Researcher: The target is an antibiotic biosynthesis monooxygenase from Pseudomonadota, possibly just one domain of it, and the binder is a 125-residue nanobody.

Target sequence: MLTLIAYLHAKPEKREALEQILRSLVEPTRLEPDCIDYHFHRSVDDPNLFMFYENWRSRESLDQHLAMPHLANFWEHRLDYLESDVDLQFFEMQSALPVSA

Starting nanobody: DVQLVESGGGLVQPGGSLRLSCAASGRTSSIFEMGWFRQAPGKEREFVVAIQSNGKTNDAVSLEGRFTISRDNAKNTVYLQINSLRPEDTAVYYCASSRPYYPDPDYFKKNADYWGQGTLVTVSS

A model of the two together, with the target as the first chain:
């Protein structure tokens, strides 16, 4: 299982448009077979900062996600909306999943 | 498709400096990371330095900061400033680009989508 945290910092004048686009990615991404979690967030302190918290079954499933049509259009035009390009941070879970017994 | 064209190679004296350029054309919006590798005669291609479109850099520890990368997103061009040149820096320098990928030490090399033709740097001995 791979964890990705993606930070997106909007240009102030593009914030509302960017938020609508990013929100539209949630449902199609959650339908991808190997998506475990895909959660869209807005920063409490910075109205121009958005974040995705994502968990994927494998590196291959993440690579497939990055090629999907619903993401590709945003990726092509992302710099029109962003103050700087996305910040992608990858993690591997080191604690075990909780056990329900 | 993306095309990468390196330039700026040549013959330099030890202790000198050189600036290489790599211009990207074609479907350049797909590019997230650009970087440099080099291949000396009889050696395997080795990672030098890379820069993400957000400005985040990663460089080979063995090069001790003599290689500085910069990026001009408006021109889809990266630059490699090489300082304090040594004879062992003699190599063909290759530009590479990639989409985002899961990082580890070898992943830029393994996941580079496109490569340039290379530019030769020769440091006189």
């Amino acid at each position: 299982m791979l964890t990705l945290i993606a930070y997106l910092h909007a240009k102030p004048e593009k914030r509302e448009a960017l938020e609508q686009i990013l929100r539209s990615l949630v449902e199609p991404t959650r339908l991808e077979p190997d998506c475990i979690d895909y959660h869209f967030h807005r920063s409490v302190d910075d109205p121009n900062l958005f974040m995705f918290y994502e968990n994927w079954r494998s590196r291959e499933s993440l690579d497939q996600h990055l090629a999907m049509p619903h993401l590709a259009n945003f990726w092509e035009h992302r710099l029109d909306y962003l103050e700087s390009d996305v910040d992608l941070q990858f993690f591997e879970m080191q604690s075990a999943l909780p056990v329900s017994a | 498709d993306v095309q990468l064209v390196e330039s700026g190679g040549g013959l330099v004296q030890p202790g000198g400096s050189l600036r290489l350029s790599c211009a990207a054309s074609g479907r350049t919006s797909s590019i997230f990371e650009m970087g440099w590798f080099r291949q000396a005669p009889g050696k395997e291609r080795e990672f030098v330095v890379a820069i993400q479109s957000n400005g985040k850099t990663n460089d080979a520890v063995s090069l001790e900061g003599r290689f500085t990368i910069s990026r001009d997103n408006a021109k889809n061009t990266v630059y490699l400033q090489i300082n304090s040149l040594r004879p062992e820096d003699t190599a063909v320098y290759y530009c590479a680009s990639s989409r985002p990928y899961y990082p580890d030490p070898d992943y830029f090399k393994k996941n580079a989508d496109y490569w340039g033709q290379g530019t030769l740097v020769t440091v006189s001995s």

How does the nanobody sit?

Modeller: All structures here, and all verdicts on binding, are computed rather than measured. Numbering runs sequentially along each chain, not by an antibody scheme.

The nanobody covers a patch of helix, strand and loop. In CDR1, S29 and I31 hydrogen-bond to the target's R78 backbone, S29 also bonds to E76, and F32 rests against W75, D85, V86 and L88. In CDR2, S53 bonds to the target's D85 and N54 to its V86 backbone. In CDR3, P100 meets the target's W75 and L88, P103 its F90, and Y107 its R59. The binder's Y102 lies against L2, R59 and F90 and bonds to E92.

Researcher: Consider S29N with F32Y. Does the pair raise, lower or preserve binding?

Modeller: It raises predicted binding, and this design becomes the current lead. Both replacements are in CDR1. N29 keeps the R78 backbone bond and now meets the target's E76 through its backbone. Y32 retains the ring contacts with W75, D85 and L88 and adds hydrogen bonds to the backbone of V86 and L88, plausibly through its hydroxyl. The binder's N54 also gains a bond to D87. This design cannot divide the credit between the replacements.

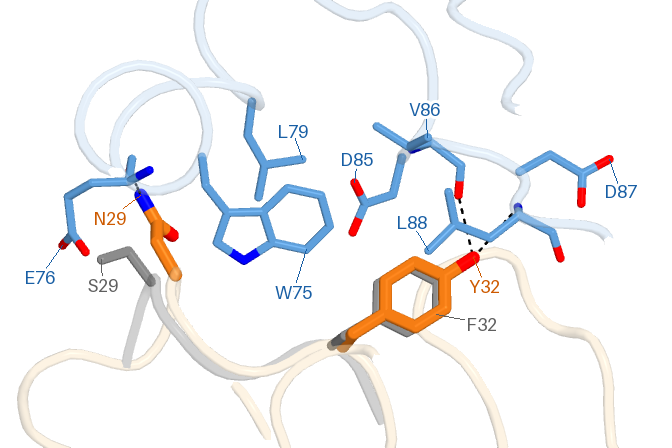
S29N and F32Y near the target's W75, E76, V86 and L88, with old side chains gray, new ones orange and target residues blue. In every panel, a dashed line is a polar contact in that particular model; a bond that most other predictions lack is treated as absent in the text.

Researcher: Does Y32N leave binding intact?

Modeller: No, predicted binding is badly impaired, and the nanobody cannot be placed reliably. Asparagine can hydrogen-bond, but it probably lacks both the surface to cover the target's W75 and L88 and the reach to meet the backbone as tyrosine does.

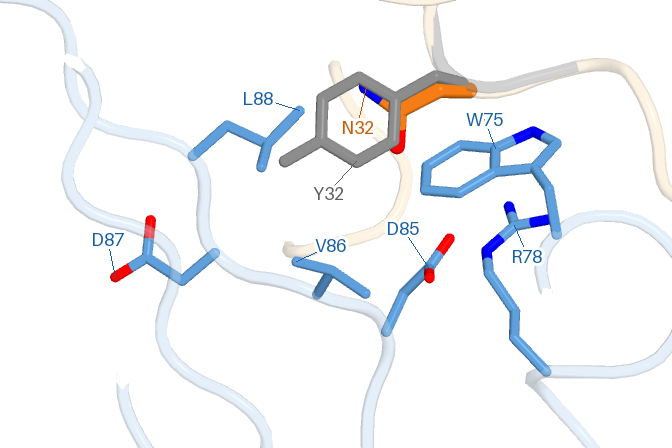
Y32N laid onto the earlier design's pose, beside the target's W75, V86 and L88.

Researcher: Does Y102K improve affinity?

Modeller: No, predicted affinity drops steeply, with no trustworthy pose. This CDR3 tyrosine lies against the target's L2, R59, F90 and E92. Lysine might pair with E92, but it presumably suffers from having no ring and from bringing positive charge near R59.

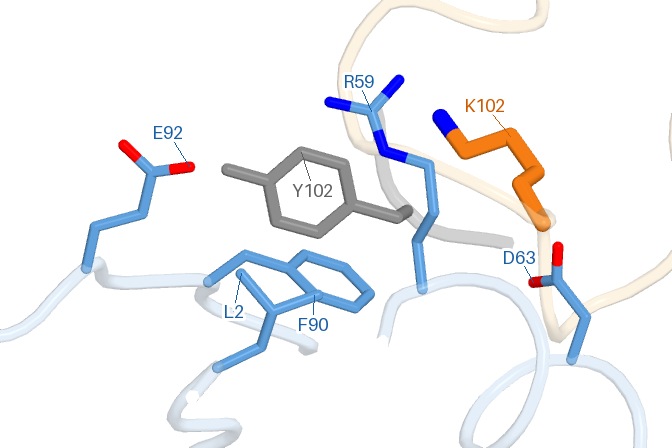
Y102K superimposed on the earlier design's pose, among the target's L2, R59, F90 and E92.

Researcher: Tell me whether Y32S binds better or worse than the current lead.

Modeller: Far worse, by prediction, and its placement is uncertain. Serine keeps a hydroxyl, but likely holds it too far back to reach the target's V86 and L88 backbone, with no ring to rest on W75.

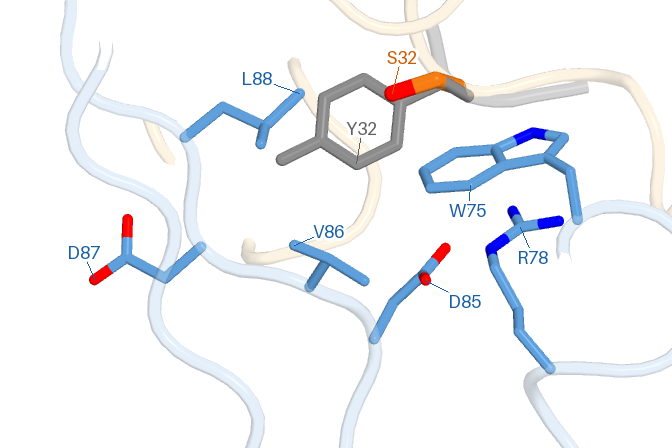
Y32S with the target's W75, D85, V86 and L88.

Researcher: Rate Y107H as a change to binding.

Modeller: Neutral, most likely. The CDR3 tyrosine touches and hydrogen-bonds to the target's R59, whereas histidine keeps no lasting contact. Meanwhile, the binder's N54 settles against D87. The tyrosine's hold on R59 seems dispensable, but without a gain the lead keeps Y107.

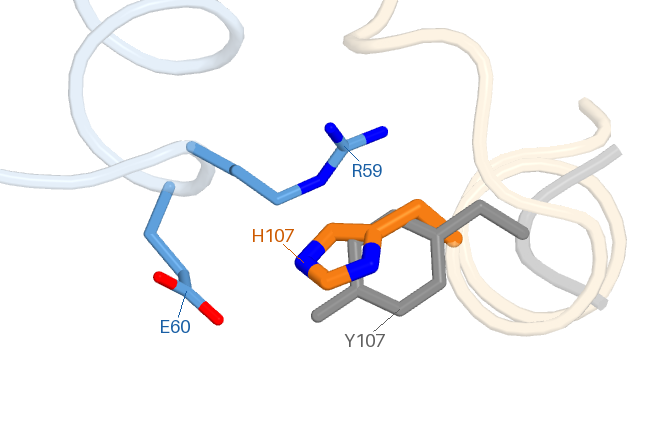
Y107H near the target's R59 and E60.

Researcher: Consider S53E with Y102K. Does binding rise, fall or hold?

Modeller: It falls sharply in the prediction, and no dependable pose emerges. In CDR2, S53 hydrogen-bonds to the target's D85, where glutamate could be repelled. But Y102K is already very damaging alone, so we learn only that S53E does not rescue it.

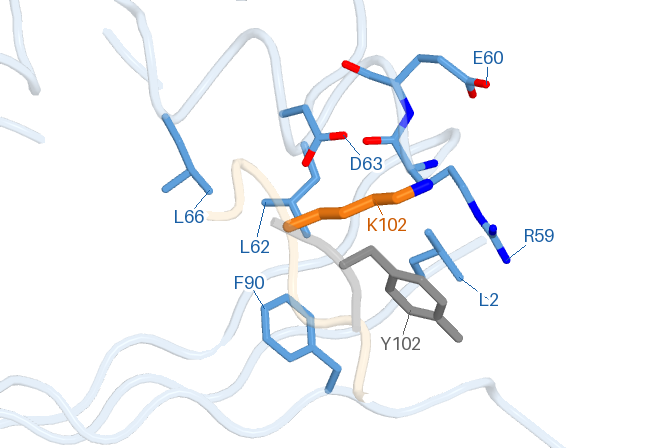
Y102K laid onto the earlier design's pose, near the target's L2, R59, D63 and F90.

Researcher: Does binding survive Y32V?

Modeller: It is predicted to suffer heavily, again without a reliable placement. Valine is hydrophobic, which might suit the target's W75 and L88, but it is short and has no side-chain hydrogen bond to offer. Hydrophobicity alone appears insufficient here.

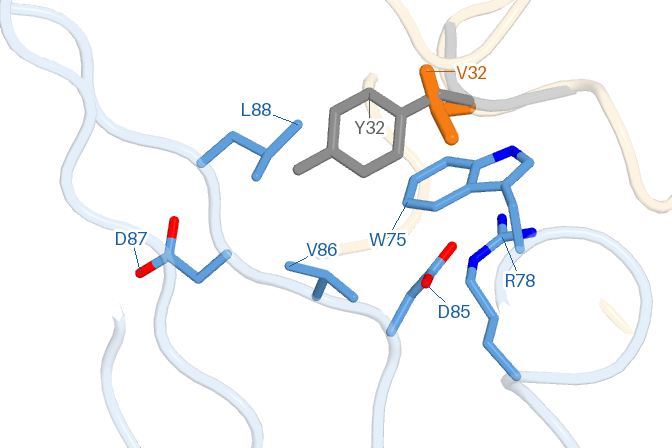
Y32V overlaid on the earlier design's pose, beside the target's W75, V86 and L88.

Researcher: Does K56Y improve affinity?

Modeller: Yes, predicted affinity improves, and K56Y joins the current lead. Neither lysine nor tyrosine at this CDR2 position stays in touch with the target. Instead, the binder's N54 gains contact with D87 and a bond to the L88 backbone, and its Y101 comes against D63. The tyrosine may help shape CDR2, though direct contacts offer no explanation.

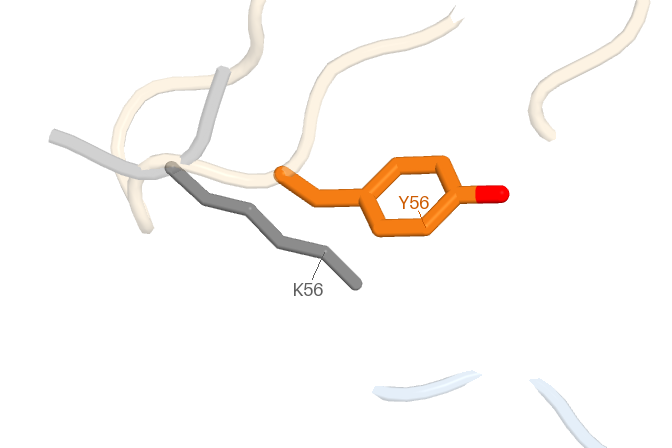
K56Y, with no target residue close enough to be drawn.

Researcher: Is Y102N better or worse than the current lead?

Modeller: Worse, according to the prediction. Asparagine still touches the target's R59 but gives up L2, F90 and the hydrogen bond to E92. It is probably too small to span the site that the ring covers.

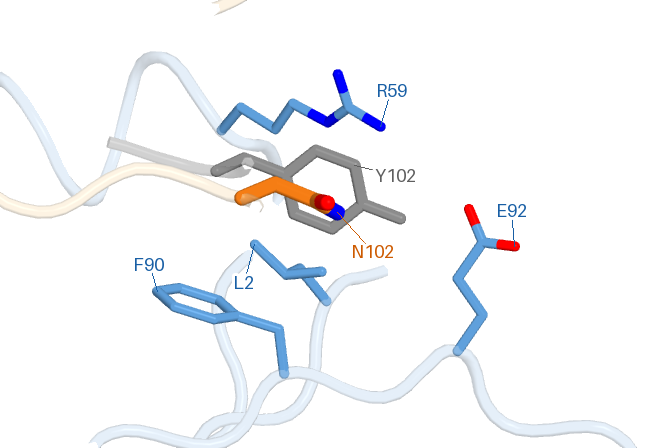
Y102N among the target's L2, R59, F90 and E92.

Researcher: How do you rate Y32F with Y101F?

Modeller: Very harmful, most likely. Each replacement removes a hydroxyl. In CDR3, F101 lies against the target's D63 just as tyrosine does. F32 keeps W75 and L88 but loses D85 and the backbone bonds to V86 and L88, while the binder's N54 loses its D87 contact and L88 bond. That points toward position 32, although a paired change cannot establish it.

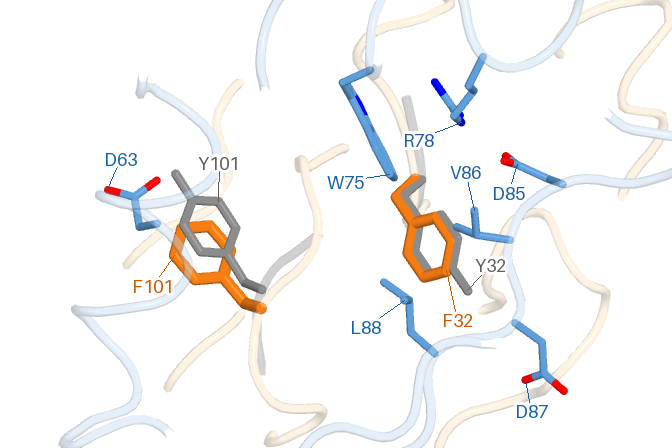
Y32F and Y101F with the target's D63, W75, V86 and L88.

Researcher: Consider P100L with D104P. What happens to binding?

Modeller: Predicted binding is much lower. Both are in CDR3. P100 nestles against the target's L66, W75 and L88, whereas leucine shifts to L62 and L66. P104 still touches R59 but cannot form the aspartate's salt bridge. Other contacts rearrange, with some gains, but the binder's N29 loses its E76 bond and Y102 leaves L2. Proline restricts the backbone, so removing one and adding another may reshape the loop. Neither replacement can be blamed alone.

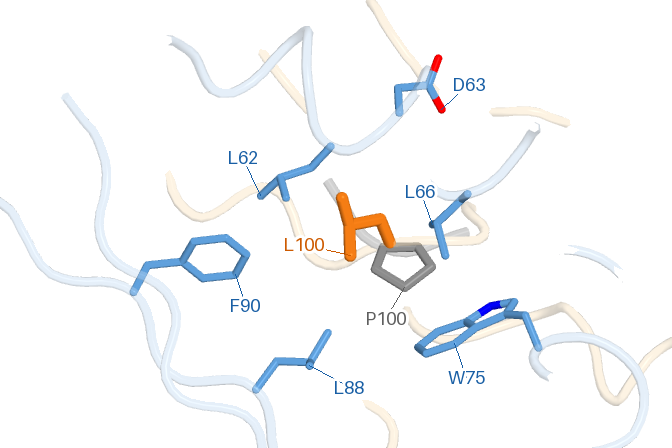
P100L among the target's L62, L66, W75 and L88.

Researcher: Does Y101N leave binding intact?

Modeller: Yes, predicted binding is essentially untouched, and the lead stays as it is. Tyrosine rests on the target's D63, while asparagine only grazes D63 and F90. The binder's Y102 also loses its F90 contact. A ring at 101 seems unnecessary.

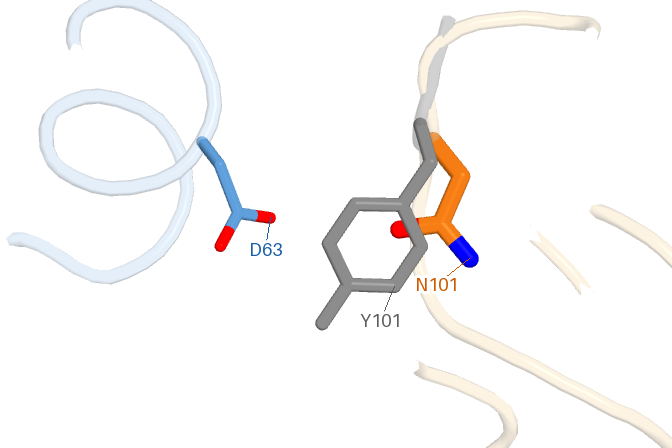
Y101N beside the target's D63.

Researcher: Does Y101L improve affinity?

Modeller: Yes, computed affinity improves, and Y101L is carried into the current lead. Like asparagine, leucine merely brushes the target's D63 and F90, and the binder's Y102 loses F90. This time, however, the binder's R99 forms a salt bridge with D63 and its S30 gains a backbone hydrogen bond with W75. The benefit is probably indirect. Size alone does not explain it, since asparagine brings no gain.

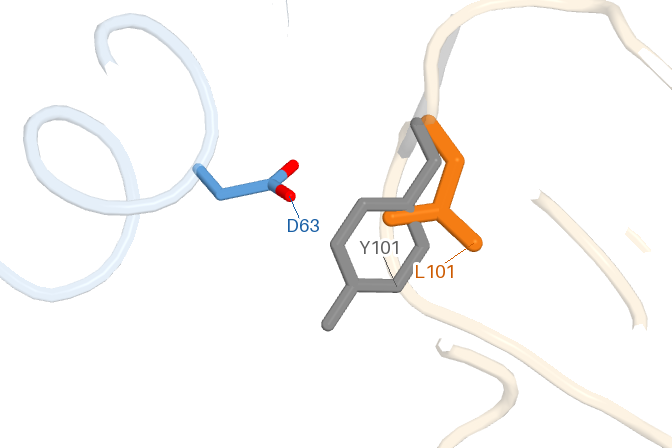
Y101L beside the target's D63.

Researcher: Tell me whether R99G with L101R binds better or worse than the current lead.

Modeller: Neither; predicted binding looks about equal, so the pair is not kept. Glycine gives up the salt bridge to the target's D63, R101 forms one instead, and the binder's S30 loses its W75 bond. This suggests that D63 can take its positive partner from either CDR3 position.

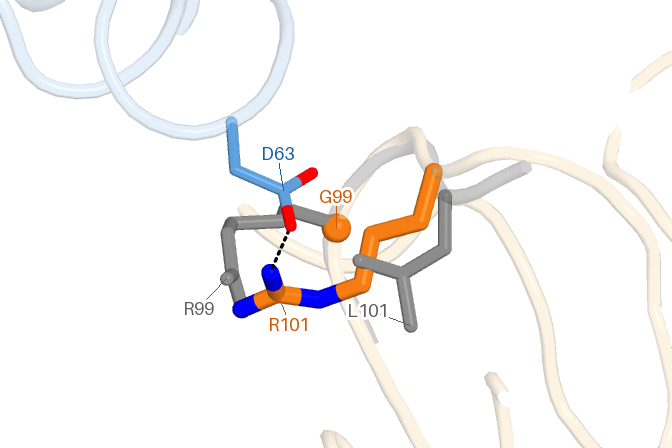
R99G and L101R near the target's D63.

Researcher: Rate Y32F on its own.

Modeller: Strongly harmful, most likely. The ring still lies against the target's W75, D85 and L88 and also touches V86, but its hydrogen bonds to the V86 and L88 backbone disappear, as does the bond from the binder's N54 to L88. Only a hydroxyl has been removed, so that group appears crucial. With the asparagine, serine and valine results, this suggests that the site needs both the ring and the hydroxyl at its tip.

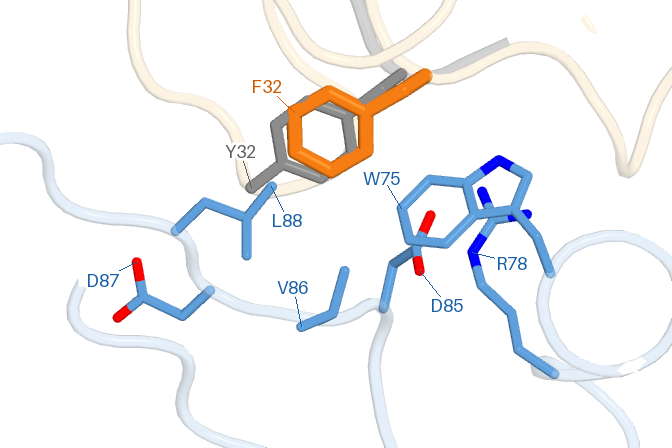
Y32F with the target's W75, D85, V86 and L88.

Researcher: Consider Y102W. Does it raise, lower or preserve binding?

Modeller: It preserves predicted binding, and the lead keeps tyrosine. Tryptophan retains the target's L2 and R59 and spreads onto L62, F90, F91 and E92, but loses the hydrogen bond to E92. The broader contact may offset that loss. Either aromatic side chain seems to fit.

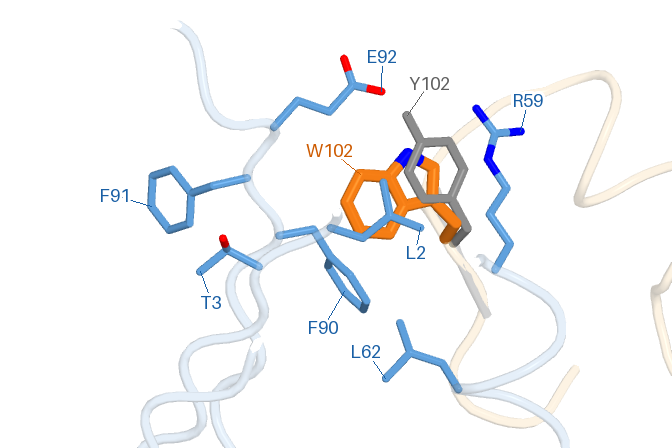
Y102W among the target's L2, R59, L62, F90, F91 and E92.

Researcher: Which design is best overall?

Modeller: The one carrying S29N, F32Y, K56Y and Y101L. It is predicted to bind far better than the starting nanobody, and its interface is modelled with confidence.

Final sequence: DVQLVESGGGLVQPGGSLRLSCAASGRTNSIYEMGWFRQAPGKEREFVVAIQSNGYTNDAVSLEGRFTISRDNAKNTVYLQINSLRPEDTAVYYCASSRPLYPDPDYFKKNADYWGQGTLVTVSS

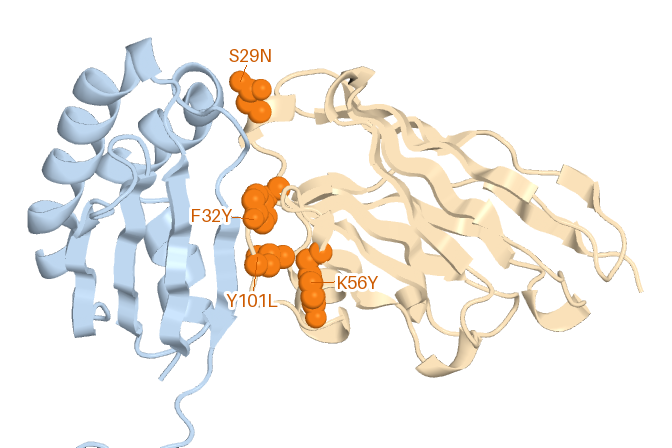
The whole final complex, with the target pale blue, the binder pale orange and side chains that differ from the start as orange spheres.

Researcher: What does this target want from a binder?

Modeller: The predictions favor two aromatic anchors. Binder position 32 wants tyrosine, its ring against the target's W75 and L88 and its hydroxyl within reach of the V86 and L88 backbone. Position 102 wants tyrosine or tryptophan against L2 and R59.

Around these, the favored design has N29, S30 and I31 bonding to the backbone of the target's W75 to R78 stretch, and S53 and N54 bonding to D85, D87 and L88. Its R27, R99 and D104 pair with the target's E76, D63 and R59, respectively, and the partner for D63 can apparently sit at 101 instead. Tyrosine at 56 and leucine at 101 are favored, probably for indirect reasons, while 107 tolerates histidine.

The predictions argue against phenylalanine or small side chains at 32, lysine or asparagine at 102, and replacing P100 and D104 together with leucine and proline.